# Mutating a minibinder against a Streptococcus bacteriocin

The target was a bacteriocin from Streptococcus.

Target sequence: MIKSNLYKKVYKIVYIIDFSELEQEPLFNNKFQEIGEWFTNSGKRWICSSILSPDDFKSYILKNVKITDGAKIKFFKDYFPISTNSEIEF

Starting binder sequence: QNFTEDDYKFAKAYTAIKQFADDPNLSKKMKKKIAKTAYDSAKIIRDKKIIKMLVDFLEENKGSKFYFLYEKLKALLN

Here is the predicted structure of the unmutated complex.
């Protein structure tokens, strides 16, 4: 019978998490797989395609990354996957 | 660094390919732009496992409007 997944199309946002201001980058937690597809998840820049809103994505990361200096973490997004490729800090 | 920018371009193109794989309203112009971005960024990036993510998607989705990229991207893995 018909598979019904036509009622809603959800755009994913591609996020960058920048840890370059930290002395020690955090460790990736496998729980993070729940919020999207990770293109990089080690080192000082992590890249994730996620359906979470910018606010929800940022809140999730800040709550679940084990560091005390969250103010040094920078978040960037691009709302349209194939736009002019501007990183937008939020 | 420069590789990070191309990784990001690839991530966006990959996301768009998955989003619009079966979209009947995808214009020819947008399809061409997405495909070009995916292939051009793939040729530059150094982490081939990211390229494999897209190759695996296309292998599982032979009916995709982007399936013509499969062999080109697969060639980059070898």
């Amino acid at each position: 019978m018909i598979k019904s997944n036509l009622y809603k199309k959800v755009y994913k946002i591609v996020y960058i998490i920048d840890f370059s201001e930290l002395e020690q980058e955090p460790l990736f937690n496998n729980k993070f797989q729940e919020i999207g597809e990770w293109f990089t998840n080690s080192g000082k820049r992590w890249i994730c395609s996620s359906i979470l809103s910018p606010d929800d994505f940022k809140s999730y990361i800040l709550k679940n990354v084990k560091i005390t200096d969250g103010a040094k973490i920078k978040f960037f997004k691009d709302y349209f996957p194939i736009s002019t490729n501007s990183e937008i800090e939020f | 660094q420069n590789f990070t920018e191309d990784d990001y371009k690839f991530a966006k193109a990959y996301t768009a390919i998955k989003q619009f794989a079966d979209d009947p309203n995808l214009s020819k112009k947008m399809k061409k732009k997405i495909a070009k971005t995916a292939y051009d960024s793939a040729k530059i990036i150094r982490d081939k496992k990211i390229i494999k993510m897209l190759v695996d998607f296309l292998e599982e989705n032979k009916g995709s409007k982007f399936y013509f990229l499969y062999e080109k991207l697969k060639a980059l893995l070898n």

Nothing here was measured: all structures and binding effects were computational predictions.

## Mutant 1: Q19K

The Q19K mutant was predicted to bind less strongly than the starting design. It replaced neutral Gln19 in the binder's first helix with a positively charged lysine. Neither version could be placed reliably on the target, so no contact explained the drop.

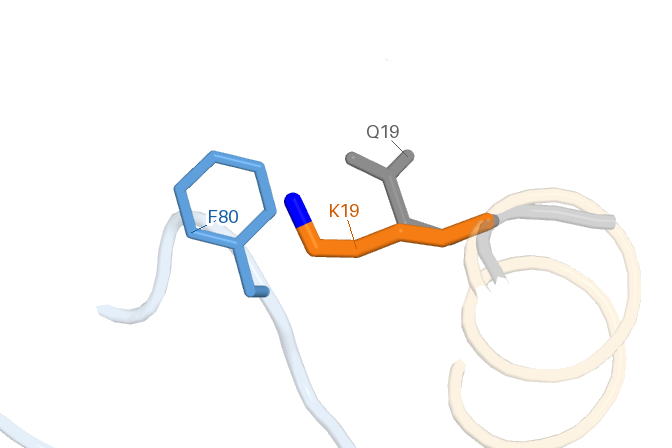
Q19K near target Phe80, with the old binder overlaid on the new pose, the old side chain gray, the new one orange and target residues blue. These views use one predicted model apiece and draw its polar contacts as dashes; the discussion ignores those that don't recur across predictions.

## Mutant 2: A13P and I34K

With A13P and I34K, the binder was expected to be a looser partner. Proline can disrupt a helix, here the first, while lysine put a charge in place of a hydrophobic side chain in the second. Either could have hurt, and the binding mode remained uncertain.

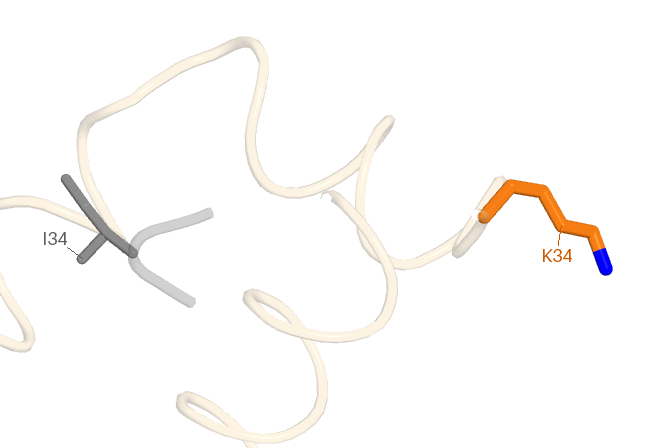
I34K, with the old binder overlaid on the new pose and no target residue close enough to draw.

## Mutant 3: K12S

Carrying K12S, the binder was predicted to track the running best closely. Shortening Lys12 in the first helix to an uncharged serine left the pose unresolved and the starting design in place.

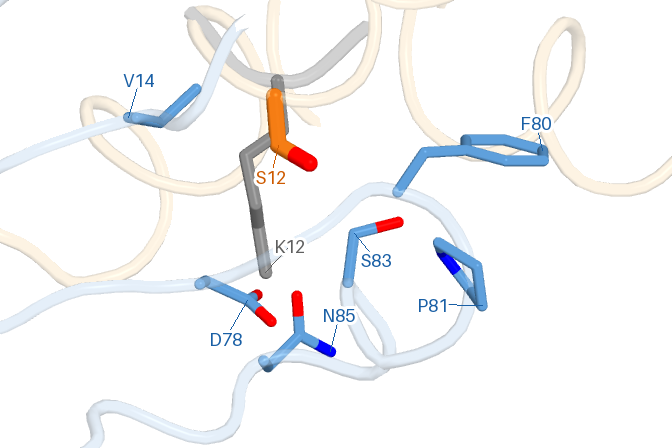
K12S with target Val14, Asp78, Phe80 and Pro81.

## Mutant 4: A11N and K18Q

The A11N and K18Q mutant was modelled as binding less strongly. In the first helix, small Ala11 became larger and polar, and Lys18 lost its charge. With no trustworthy pose, the cause stayed open.

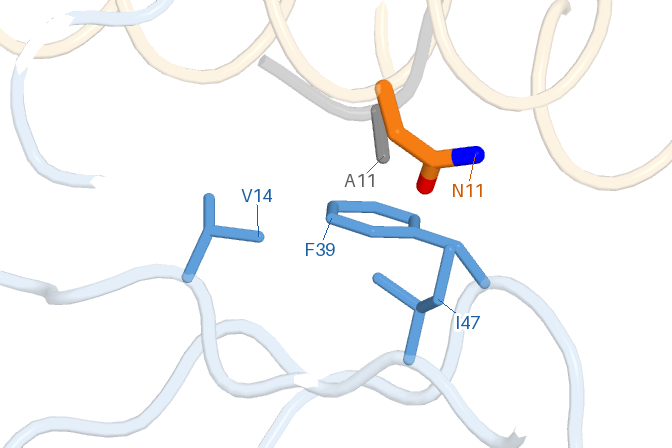
A11N with target Val14, Phe39 and Ile47.

## Mutant 5: Y14F

Y14F was predicted to leave the binder an essentially unchanged partner. It removed the hydroxyl of Tyr14 in the first helix but kept the ring. Since neither version docked convincingly, this said little about the hydroxyl's value.

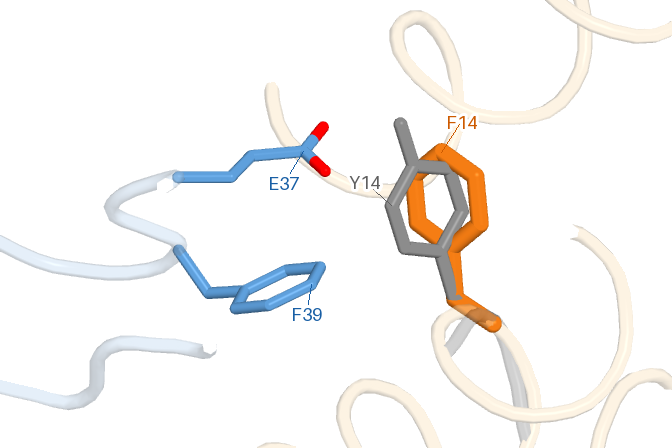
Y14F with target Glu37 and Phe39.

## Mutant 6: A11K and Y14R

With A11K and Y14R, the binder was expected to underperform the running best. Long, positive side chains replaced a methyl group and an aromatic ring on one face of the first helix. The pose was still uncertain, and neither mutation could be singled out.

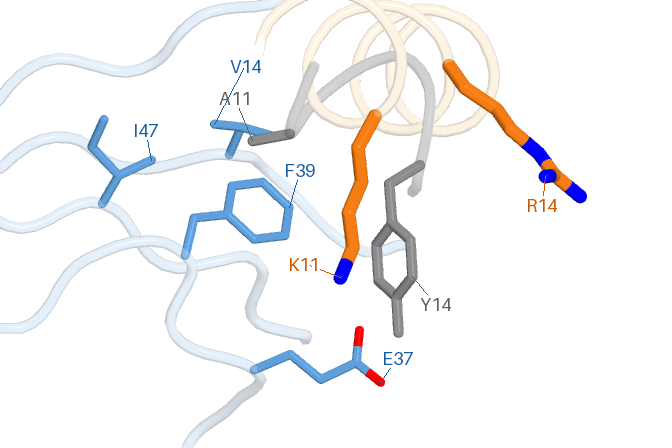
A11K and Y14R with target Val14, Glu37, Phe39 and Ile47.

## Mutant 7: K12R and I34V

The K12R and I34V mutant was predicted to bind more strongly and became the running best. A credible pose now emerged. Binder Arg12 formed a salt bridge with target Asp78, hydrogen-bonded to Ser86 and lay against Val14 and Ile82. Val34, in the second helix, only grazed target Ile82.

Arginine's flat guanidinium group can donate several hydrogen bonds and may have suited Asp78 better than lysine did. The mutations arrived together, however, so neither could claim the gain alone.

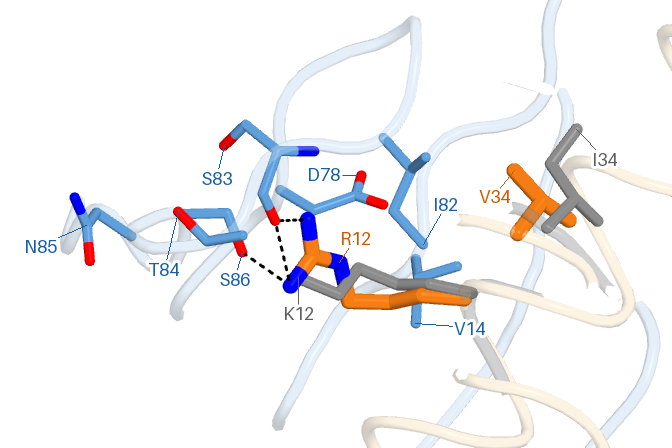
K12R and I34V with target Val14, Asp78, Ile82 and Ser86.

## Mutant 8: D7Y

Adding D7Y made the binder a far tighter partner in the predictions, and it was carried forward. Asp7, in the first helix, had only brushed target Thr40 and Ile47, whereas Tyr7 rested firmly against Thr40. An uncharged ring plausibly covered this strand surface better than a short carboxylate.

Elsewhere, binder Thr4 reached target Arg45, and Arg12 gained contact with target Pro81, including a hydrogen bond to its backbone. Binder Tyr8 lost touch with target Ile47.

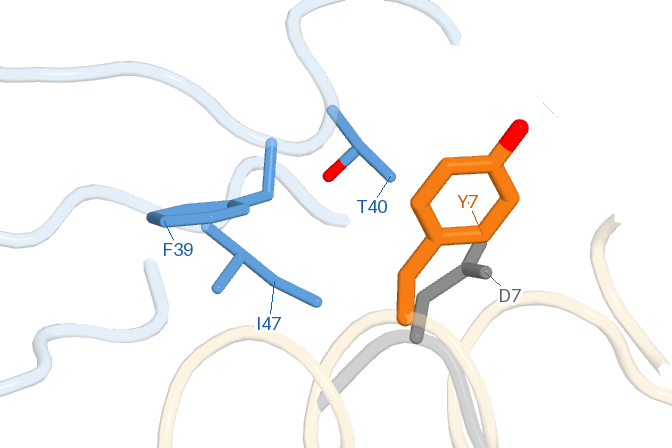
D7Y with target Phe39, Thr40 and Ile47.

## Mutant 9: Y14A

With Y14A, the binder was predicted to fall far behind the running best. Tyr14 had hydrogen-bonded to target Glu37 and leaned on both Glu37 and Phe39; alanine kept only the Phe39 contact. Binder Thr15 also parted from target Lys12. Losing ring and hydroxyl together probably left this patch poorly covered.

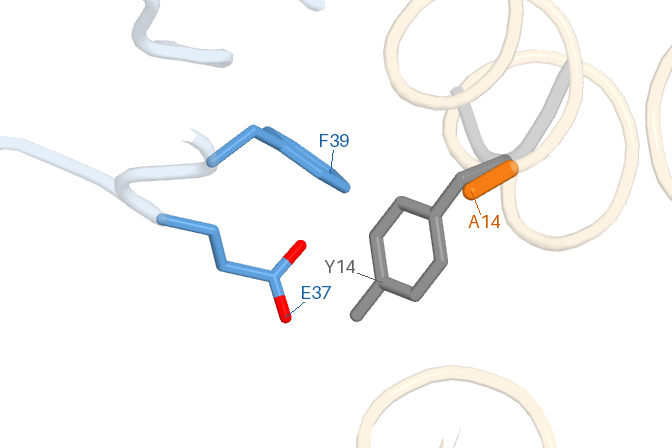
Y14A with target Glu37 and Phe39.

## Mutant 10: F10H and R12Y

The F10H and R12Y mutant was computed to bind far less strongly, and its pose became unreliable. In the first helix, Phe10 had touched target Phe39, while Arg12 had paired with target Asp78 and hydrogen-bonded to the nearby loop backbone. Histidine is more polar than phenylalanine, and tyrosine cannot form that salt bridge, so either mutation could have been responsible.

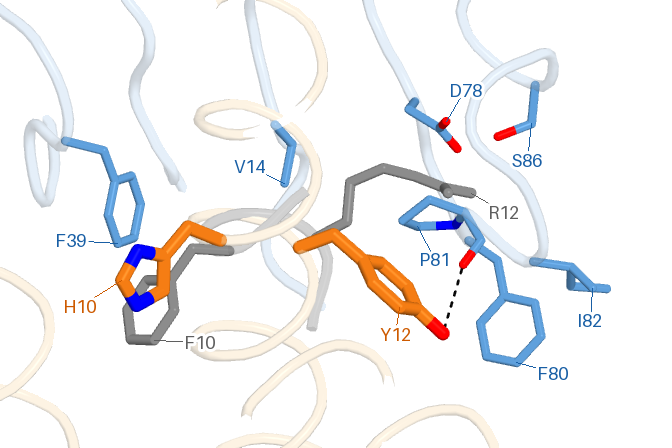
F10H and R12Y with target Phe39, Asp78, Phe80 and Pro81.

## Mutant 11: A11I

A11I was expected to make the binder a far looser partner. Isoleucine kept alanine's contact with target Phe39 and added Ile47, and binder Ala16 reached target Phe80 and Pro81. But binder Phe10 lost Phe39, Thr4 lost Arg45, and Arg12 lost its hydrogen bond to the Pro81 backbone. The branched side chain may have wedged the helix out of position.

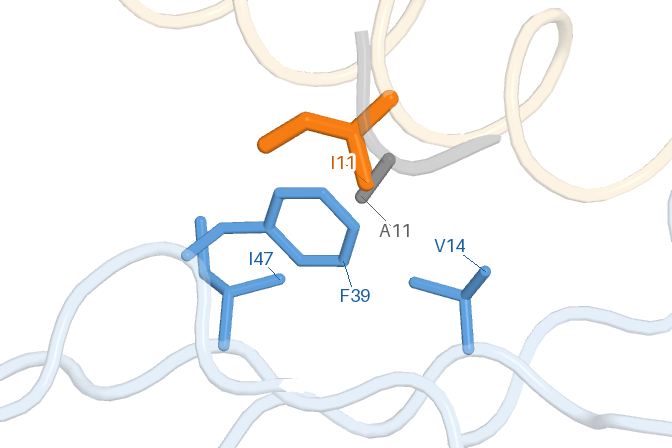
A11I with target Val14, Phe39 and Ile47.

## Mutant 12: Q19Y

With Q19Y, the binder was predicted to outbind the running best, which it replaced. Gln19 had touched target Tyr11 and made a backbone hydrogen bond with Lys9. Tyr19 instead lay against target Lys12 and Glu37 and hydrogen-bonded to Glu37. Tyrosine likely suited this spot by offering a ring to the side chains' carbon atoms and a hydroxyl to the carboxylate.

Binder Ala16 and Phe20 gained contacts with target Phe80 and Lys12, respectively. The improvement came although Arg12 let go of target Pro81, Thr15 left Lys12, and binder Glu5 approached the like-charged target Glu87.

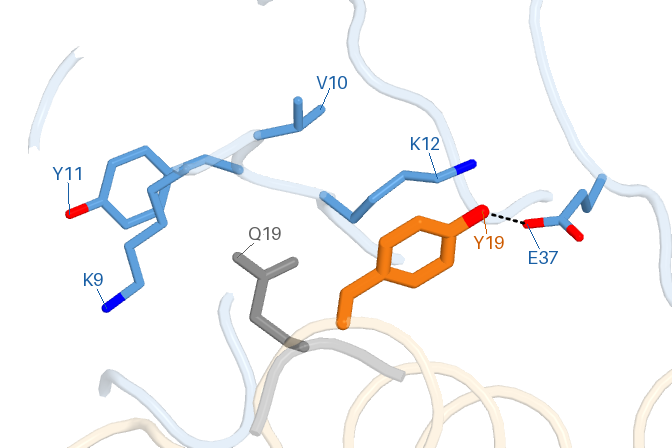
Q19Y with target Lys9, Tyr11, Lys12 and Glu37.

## Mutant 13: R12L

The R12L mutant was predicted to bind far less strongly. Arg12 had contacted target Asp78 and Phe80; leucine touched Val14 and Asp78 but could not keep the salt bridge. Binder Tyr8 and Tyr19 also lost contact with target Glu87 and Glu37, respectively. This single mutation suggested that Asp78 needed a polar, charged partner more than a hydrophobic neighbor.

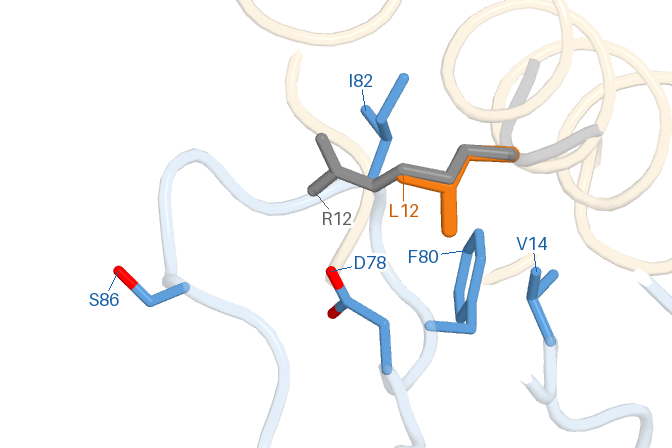
R12L with target Val14, Asp78 and Phe80.

## Mutant 14: F20L

With F20L, the modelled binder was a far looser partner. Phe20, in the loop after the first helix, had spanned target Lys12, Pro81 and Ile82, but leucine reached only Ile82. The pose shifted, separating binder Ala16 from target Phe80 and loosening Tyr19 against Glu37. The broad ring apparently helped seat this end of the helix.

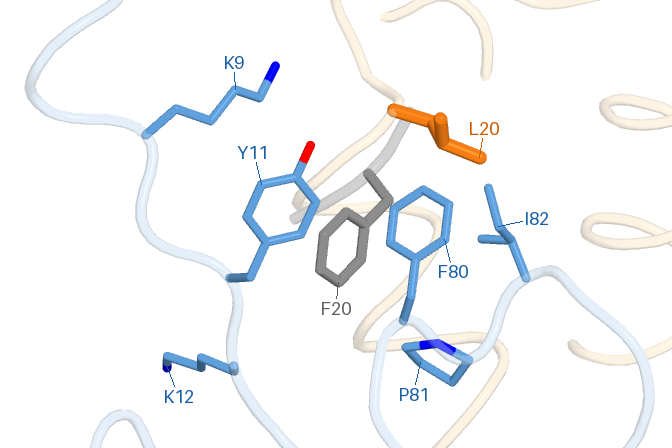
F20L with target Lys12, Pro81 and Ile82.

## Mutant 15: A11I

Tried again, now alongside Tyr19, A11I was predicted to leave the binder far behind the running best. Ala11 had sat against target Phe39, while the isoleucine version had no dependable pose. This repeat strengthened the inference that the position had little spare room.

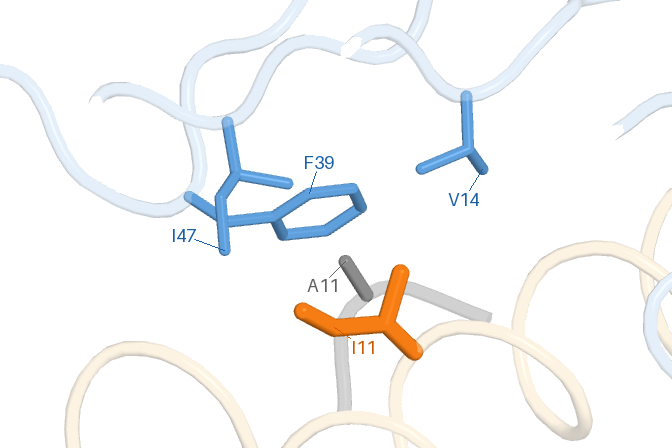
A11I with target Val14, Phe39 and Ile47.

## Mutant 16: F10Y and L26F

The F10Y and L26F mutant was expected to bind about as strongly as the running best and was not kept. Tyr10 preserved the aromatic contact with target Phe39, while binder loop position 26 traded target Pro81 for Ile82. Binder Arg12 and Thr15 gained contacts, and Ala16 and Phe20 lost some. These changes may have offset one another.

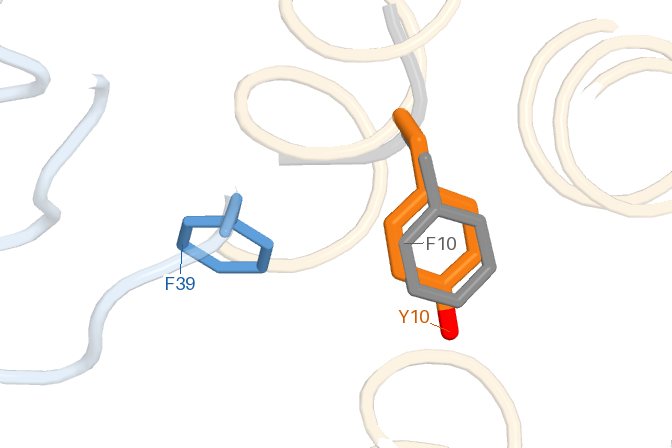
F10Y with target Phe39.

## Mutant 17: Y8K

Y8K was predicted to make the binder a looser partner. Tyr8, in the first helix, had covered target Val14, Ile16, Asp78 and Glu87 and hydrogen-bonded to Asp78. Lysine retained Ile16 and formed a salt bridge with Glu87, but gave up Val14 and Asp78. The new charge pair seemingly could not repay the loss of the ring and its hydrogen bond.

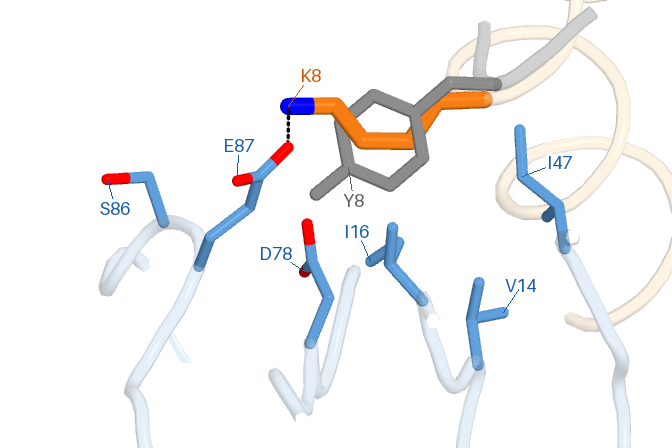
Y8K with target Val14, Ile16, Asp78 and Glu87.

## Mutant 18: L26I

With L26I, the binder was computed to underperform the running best. Leu26 had nestled against target Pro81, whereas isoleucine merely skimmed Phe80. Binder Val34 also lost Phe80, and Tyr19 loosened against Glu37 while gaining a hydrogen bond to target Lys12. Branching closer to the backbone may have fitted the target's loop less well.

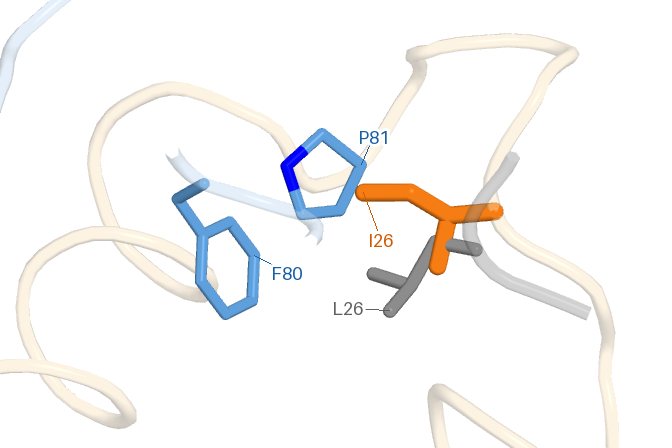
L26I with target Phe80 and Pro81.

## Mutant 19: Y7D

The Y7D mutant was predicted to bind far less strongly. Restoring the original aspartate removed the ring from target Thr40, and the pose could no longer be trusted. This reversal supported the earlier case for Tyr7.

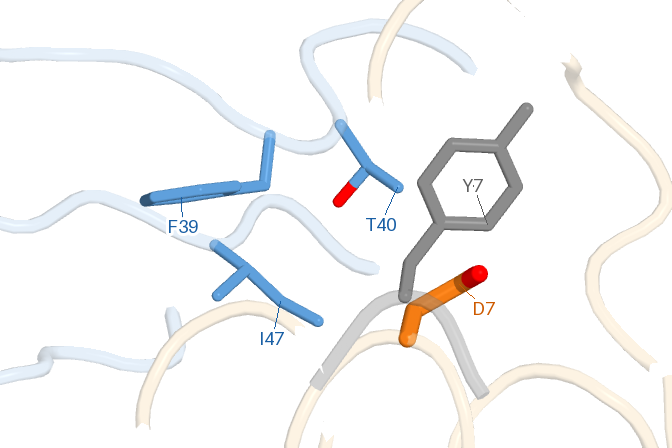
Y7D with target Phe39, Thr40 and Ile47.

## What the target wanted from a binder

The best design was mutant 12, carrying D7Y, K12R, Q19Y and I34V. It had a confidently modelled interface and was predicted to bind far more strongly than the start.

Final binder sequence: QNFTEDYYKFARAYTAIKYFADDPNLSKKMKKKVAKTAYDSAKIIRDKKIIKMLVDFLEENKGSKFYFLYEKLKALLN

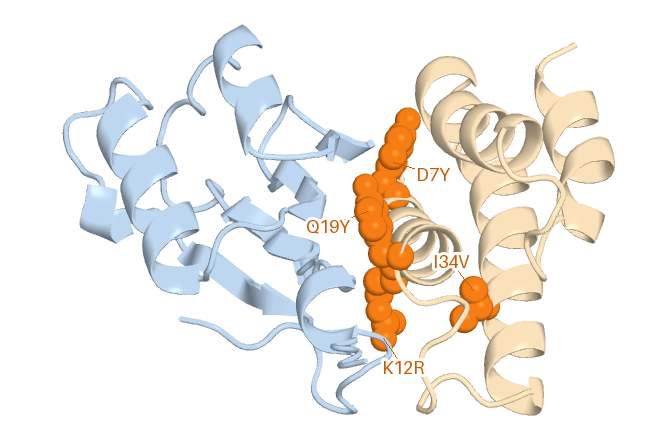
The final complex, with the target pale blue, the binder pale orange and side chains that differ from the start as orange spheres.

The binder's first helix carried most of the interface. Along the target's strands, the predictions favored tyrosines: Tyr7 against Thr40, Tyr8 across Val14, Ile16 and Asp78, and Tyr14 and Tyr19 hydrogen-bonding to Glu37. They also favored Arg12 opposite target Asp78 and a small Ala11 against target Phe39, where the neighboring position 10 tolerated tyrosine in a double mutant.

At the target's loop from Phe80 to Ile82, the predictions favored binder Phe20's broad ring and Leu26 over its isomer isoleucine. Binder Met30 and Val34 also touched Phe80, and Ile50 and Met53 touched Phe39, though none was tested alone.

The changes to avoid, by these predictions, were extra bulk at binder position 11, loss of arginine at 12, and removal of the ring at 7, 8, 14 or 20, even in exchange for a new salt bridge.